# A nanobody against sulfiredoxin

The nanobody covered a mixed surface on sulfiredoxin from Sarcoptiformes: a glycine-containing loop leading into a basic helix, strands bearing both charged and hydrophobic side chains, and a helix with neighbouring aromatic rings. All structures and outcomes here were computed, and none was confirmed by experiment.

Target sequence: MSSDKLTSIHTAQIDEIHDVPLIVIRRPIPPVLDEVKVKSLMETYKTNPNQIPPIDVMWIKGSEGGNYYYSFGGCHRFEAVKRLKMEKIKCKLFQTSADDLLFYLGTKPDLK

Starting nanobody: EVQLVESGGGLVQAGGSLRLSCVASGINVNMLSYAWYRQPPGNERDWVATILLGSTSYADSVKGRFTVSRDNAKNTLYLQMNSLEPEDTATYYCWDDGNDIWGQGTLVTVSS

Numbering runs sequentially along each chain and follows no antibody scheme. Each design was made from the incumbent, the best design up to that point.

## CDR3 at the basic helix, CDR2 along the strands

With L53→S in CDR2 and D97→N in CDR3, the binder was predicted to grip the target worse. L53 had rested against the target's M58, F72 and Y104. D97 had formed a salt bridge with target R77 and, through its backbone, hydrogen bonds with G74 and R77. The design gave up both hydrophobic surface and a negative charge, and it could not be placed reliably on the target. The starting design remained the incumbent.

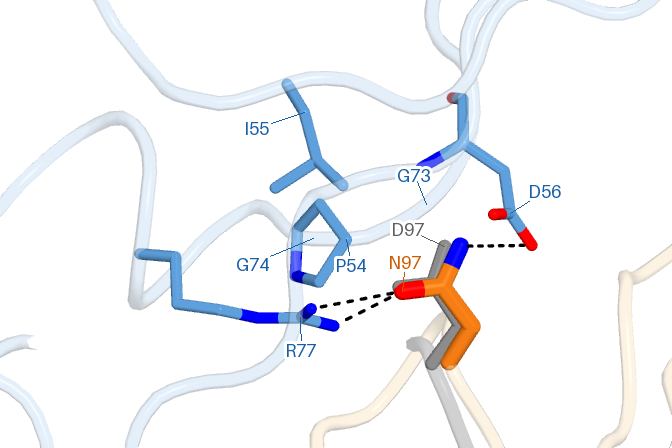
The binder's D97→N, with the old side chain in gray, the new one in orange and target residues, including D56, G74 and R77, in blue. In every panel, a dashed line is a polar contact in that particular model; the text counts only contacts that most of the models share.

There was reason to expect that D97→L alone would make binding weaker. Leucine branches much as aspartate does but offers no charge to the target's R77. No dependable binding arrangement emerged, plausibly because a hydrocarbon was a poor substitute in this polar site.

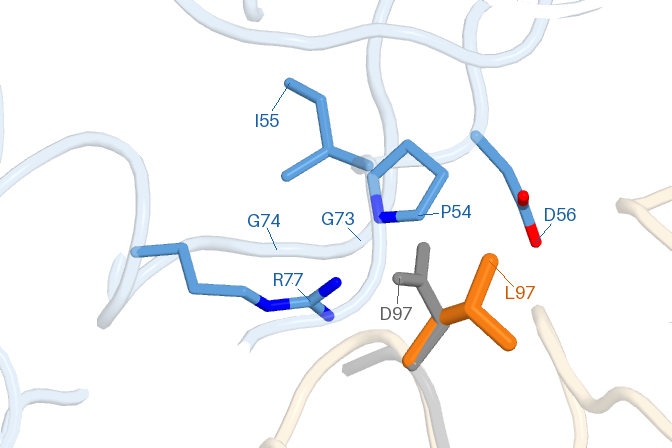
D97→L laid onto the earlier design's pose, near target D56, G73 and R77.

Against the incumbent, D97→N by itself was predicted to leave a poorer binder. Asparagine keeps aspartate's size and would have eased any repulsion from the target's nearby D56, yet the binder's position became uncertain. The salt bridge to R77 apparently outweighed the cost of putting like charges close together.

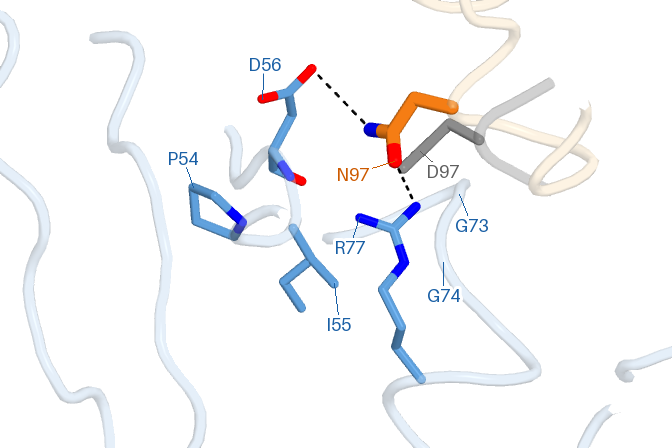
D97→N among target D56, G74 and R77.

The computed verdict on S57→L in CDR2, together with D97→L, was reduced binding. S57 had touched the target's F94, a ring that might have suited leucine, but the complex was too uncertain to reveal new contacts. Since D97→L had already been unfavorable alone, this said little about position 57.

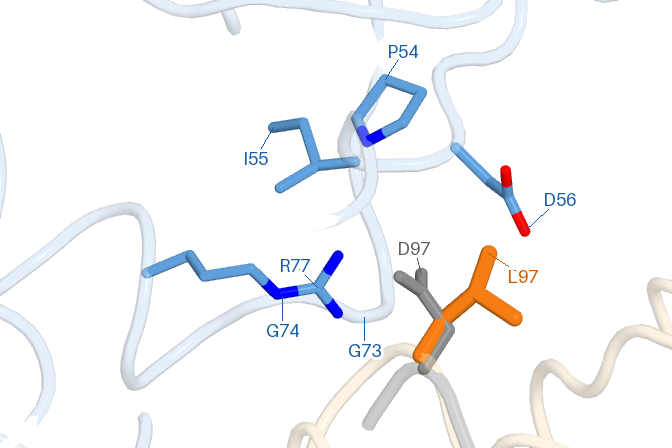
D97→L superimposed on the earlier design's pose, beside target D56 and R77.

With T50→F in CDR2 and D100→S in CDR3, the modelled grip was worse. T50 had lain against target F94, while the binder's D100 had hydrogen-bonded to target H76 and paired with the charge of R77. The design found no convincing placement. Crowding by the new ring or loss of the acid could each have been responsible.

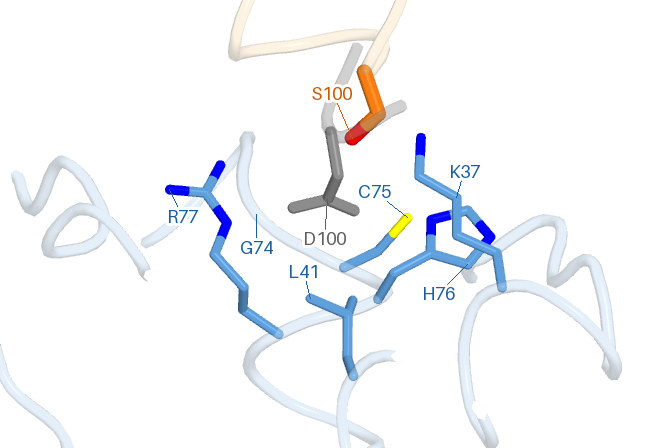
The binder's D100→S near target K37, H76 and R77.

S55→G in CDR2 and N99→A in CDR3 were expected to make binding weaker. S55 had hydrogen-bonded to the target's T96 and D100, and the backbone of N99 to target K37. Glycine removes a hydroxyl and loosens a loop, while alanine may shift a turn's preferred shape. Without a trustworthy complex, neither explanation could be checked.

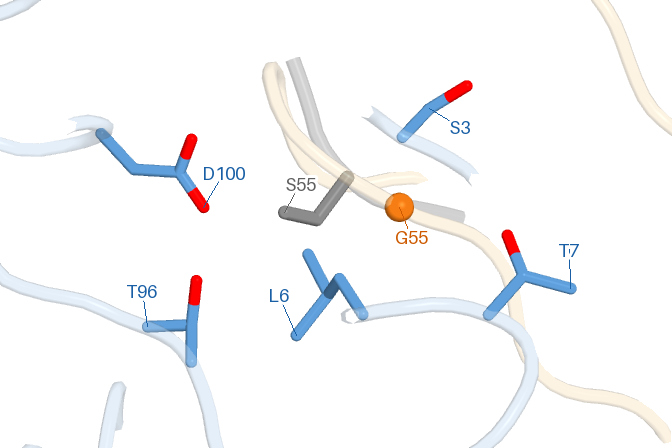
S55→G beside the target's T96 and D100.

Compared with the incumbent, S55→I and G98→Y were predicted to give a better binder. In CDR3, G98 had only grazed the target's G73, G74 and C75, whereas tyrosine lay against F72 and G73. Glycine leaves the target's backbone exposed, which can suit a flat ring. The binder's I55 exchanged serine's hydrogen bonds for packing against target T96.

Elsewhere, binder S33 settled against target D56, while W47 lost touch with target F94, and L53 with target M58 and F72. The new packing plausibly outweighed these losses, though neither substitution could be credited alone. Both were carried forward in the new incumbent.

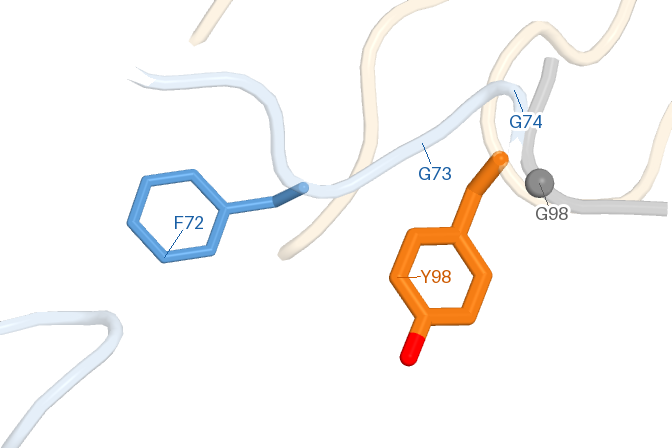
G98→Y beside target F72, G73 and G74.

The verdict on Y98→K was essentially unchanged predicted binding. Lysine kept the contact with target G73 but lost F72. The binder's Y37 gained contact with target P53, and its I55 left target T96. An aromatic ring at position 98 therefore seemed dispensable, perhaps because lysine's long stem could also cover the loop. The incumbent kept Y98.

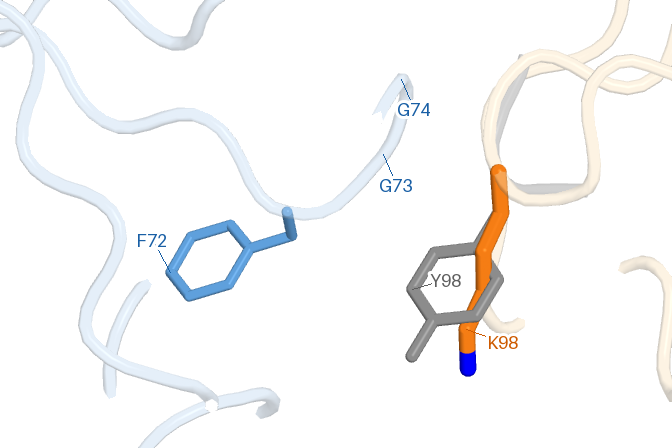
Y98→K near target F72, G73 and G74.

With D97→S, the binder was predicted to hold the target far less well. In this incumbent, D97 had hydrogen-bonded to the backbone of target D56 as well as pairing with R77. Serine is shorter and neutral, and the design could not be positioned with confidence. Together with asparagine and leucine, it pointed to a need for the carboxylate.

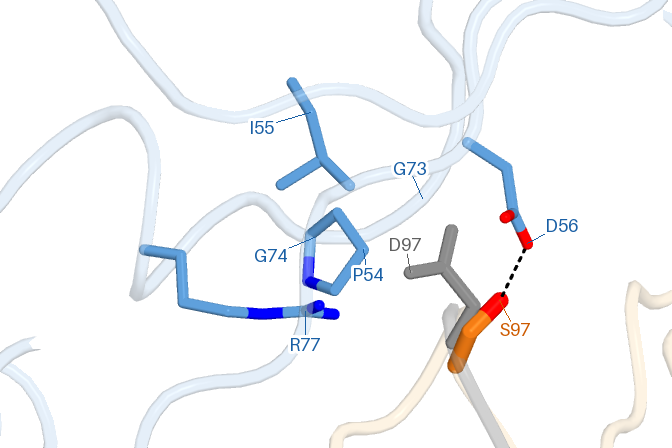
D97→S among target D56, G74 and R77.

## CDR1 and the contacts from H76 to Y104 of the target

There was reason to expect much weaker binding from S33→L in CDR1 combined with T50→I. S33 had hydrogen-bonded to target D56 and sat snugly against it, and T50 had touched target F94. No reliable complex resulted. Leucine may have buried the target's acid without a polar partner, but the extra bulk at position 50 could also have contributed.

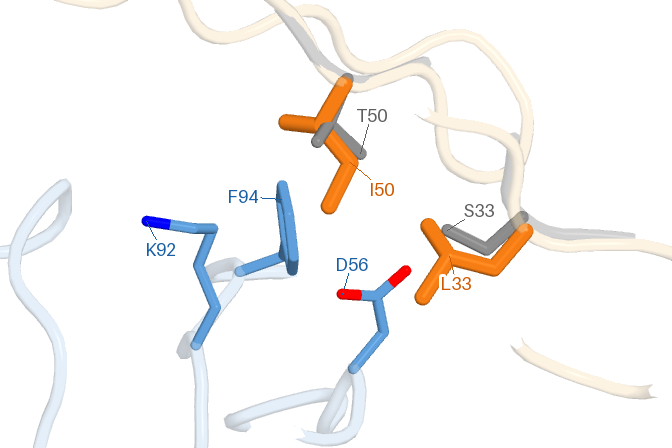
T50→I and S33→L laid onto the earlier design's pose, with target D56, K92 and F94.

Against the incumbent, M31→G in CDR1 and D100→E in CDR3 were predicted to make a far better binder. Glutamate kept aspartate's links to target K37, H76 and R77. It added hydrogen bonds to the backbone of H76 and R77 and fitted closely against both residues and G74. Its extra methylene plausibly let the carboxylate reach the start of the helix, where free backbone NH groups welcome a negative charge.

G31 gave up methionine's contact with target F103 but retained a backbone hydrogen bond to Y104. Binder Y37 met target P53, and Y98 gained a backbone hydrogen bond with target G74. The contacts suggested a role for glutamate, but the substitutions were never separated. This design became the incumbent.

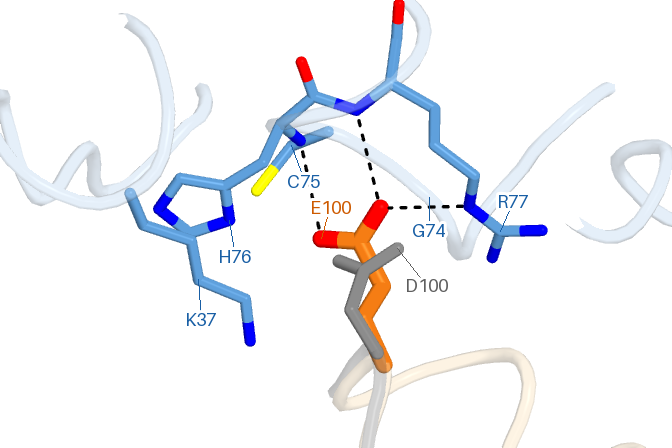
The binder's D100→E beside target K37, G74, H76 and R77.

For L52→N in CDR2 with E100→W, the computed verdict was sharply reduced binding. L52 had leaned on target F94, and asparagine offered that ring a more polar neighbour. Tryptophan could reproduce neither glutamate's salt bridge to target R77 nor its ability to accept side-chain hydrogen bonds. The binder's placement became doubtful, and either loss could have mattered.

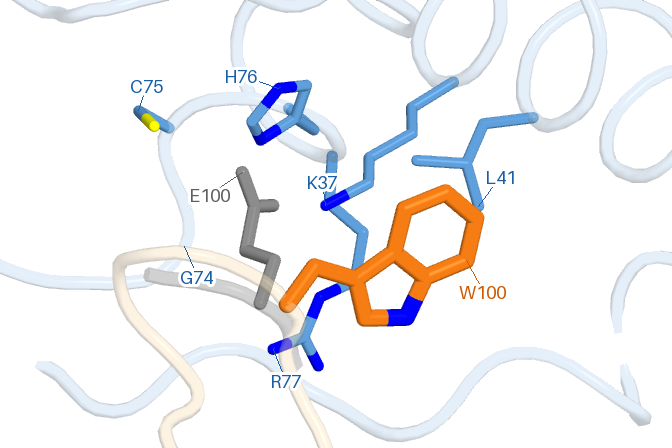
E100→W near target K37, H76 and R77.

## CDR2 around the target's F94

With L52→E alone, the predicted grip was far worse. The contact with target F94 disappeared, and the new carboxylate sat close to target D56. Trading hydrophobic packing for repulsion between acids was the likely cause.

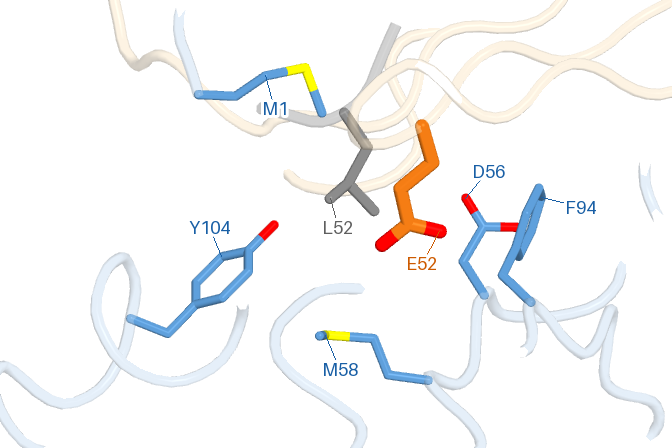
L52→E near target D56, M58 and F94.

T50→V was expected to weaken binding. Valine has almost threonine's shape, with a methyl replacing the hydroxyl, and it still touched target F94. The visible loss lay elsewhere, as binder L53 parted from target F103 and Y104. The hydroxyl may have helped position CDR2, although the contacts did not show how.

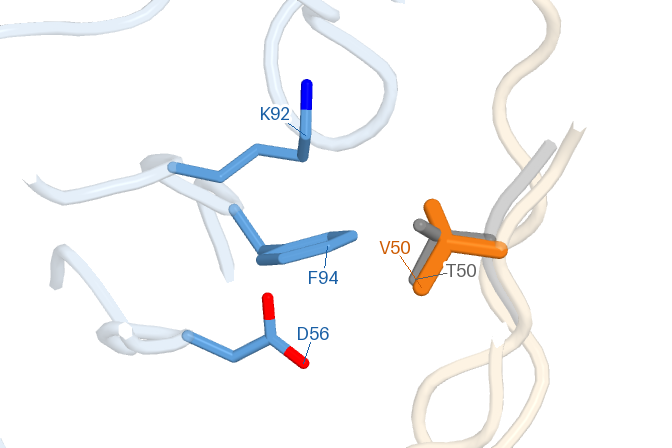
T50→V beside target D56, K92 and F94.

Relative to the incumbent, L32→I in CDR1 and T50→R were predicted to leave a far poorer binder. L32 had only brushed target Y104, whereas I32 pressed against F103 and Y104. R50 kept the contact with target F94 and added K92. This added packing did not explain the result. One possibility was the cost of confining a large, positive side chain beside a lysine.

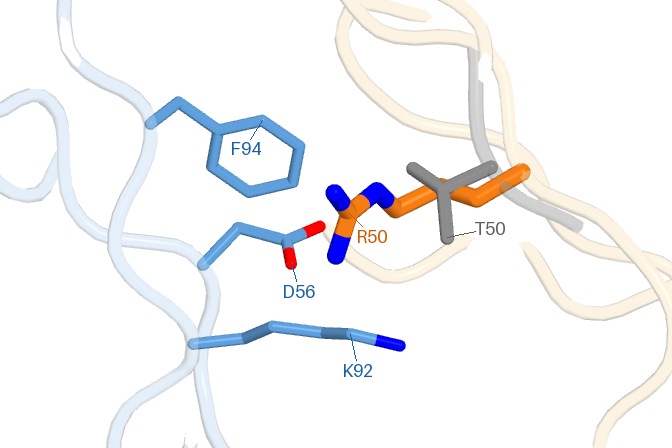
T50→R with target D56, K92 and F94.

## CDR1, CDR2 and the edges of the interface

The modelled verdict on Y34→L in CDR1 was improved binding. Neither side chain made lasting contact with the target, but CDR3's contacts shifted. Binder Y98 gained packing and a hydrogen bond with target Y104, while D97 gained contact with target I55 and lost its backbone hydrogen bond to G74. The smaller residue probably acted indirectly, by letting CDR3 settle differently. L34 was carried forward.

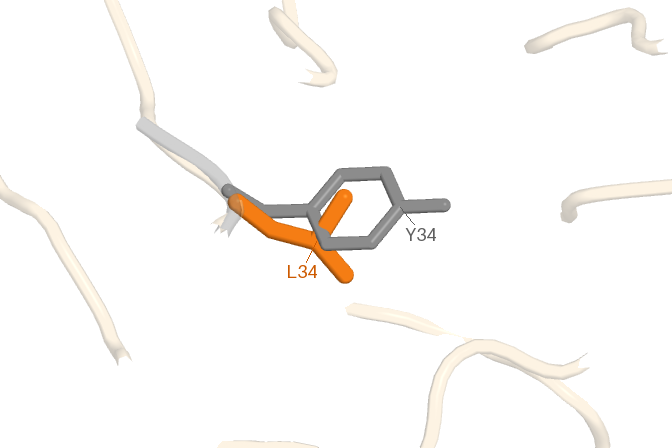
Y34→L, with no target residue close enough to be drawn.

With G31→R and L53→I, the binder was predicted to grip less well. R31 reached target F103 but lost glycine's backbone hydrogen bond to Y104. I53 kept leucine's contacts with target D100 and Y104 but let go of F103. The recent CDR3 changes also reversed: Y98 left target Y104, and D97 traded target I55 for its earlier bond to G74. A looser hold around Y104 was a plausible cause, attributable to neither substitution alone.

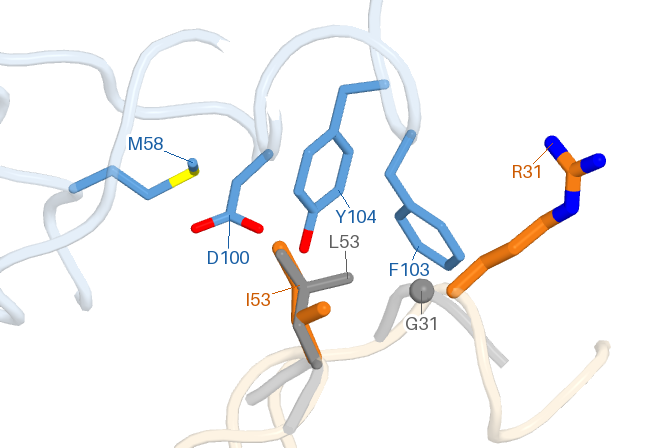
L53→I and G31→R near the target's M58, D100, F103 and Y104.

There was reason to expect that Y58→E in CDR2 would make binding neither much stronger nor much weaker. Tyrosine had scarcely reached target D15, and glutamate found no steady partner, as might be expected at the periphery. The incumbent kept Y58.

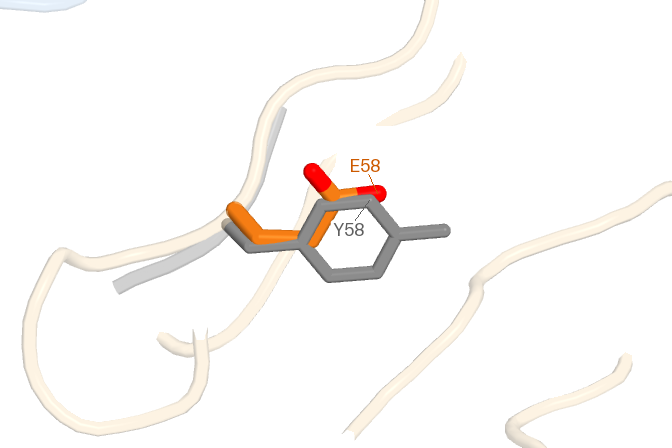
Y58→E, with no target residue near enough to appear.

## The whole interface

The best design carried M31→G, Y34→L, S55→I, G98→Y and D100→E. It was predicted to bind far better than the starting nanobody, and its interface was modelled with confidence.

Final nanobody: EVQLVESGGGLVQAGGSLRLSCVASGINVNGLSLAWYRQPPGNERDWVATILLGITSYADSVKGRFTVSRDNAKNTLYLQMNSLEPEDTATYYCWDDYNEIWGQGTLVTVSS

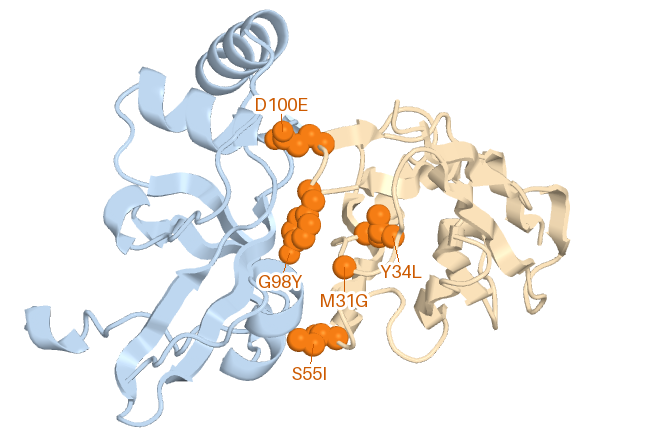
The final complex, with the target in pale blue, the binder in pale orange and side chains that differ from the start as orange spheres.

The predictions favored acids in CDR3 facing the target's R77: aspartate at binder position 97, and at 100 a glutamate that also reached the helix backbone. Tyrosine at 98 spanned target F72, G73 and Y104, although lysine did about as well in an earlier incumbent. The binder's Y37, W95 and W102 surrounded target P53 but were never varied.

In the other binder loops, the predictions favored threonine at 50 and leucine at 52 against target F94, with leucine at 34 behind the interface. On evidence from paired substitutions only, they also favored a small hydrogen-bonding residue at 33 for target D56, glycine at 31 and leucine at 53 beside target Y104, and isoleucine at 55 on target T96.

The changes to avoid, by these predictions, were neutral residues at binder positions 97 and 100, an acid at 52 beside the target's D56, and hydrophobic or bulky replacements for the binder's T50.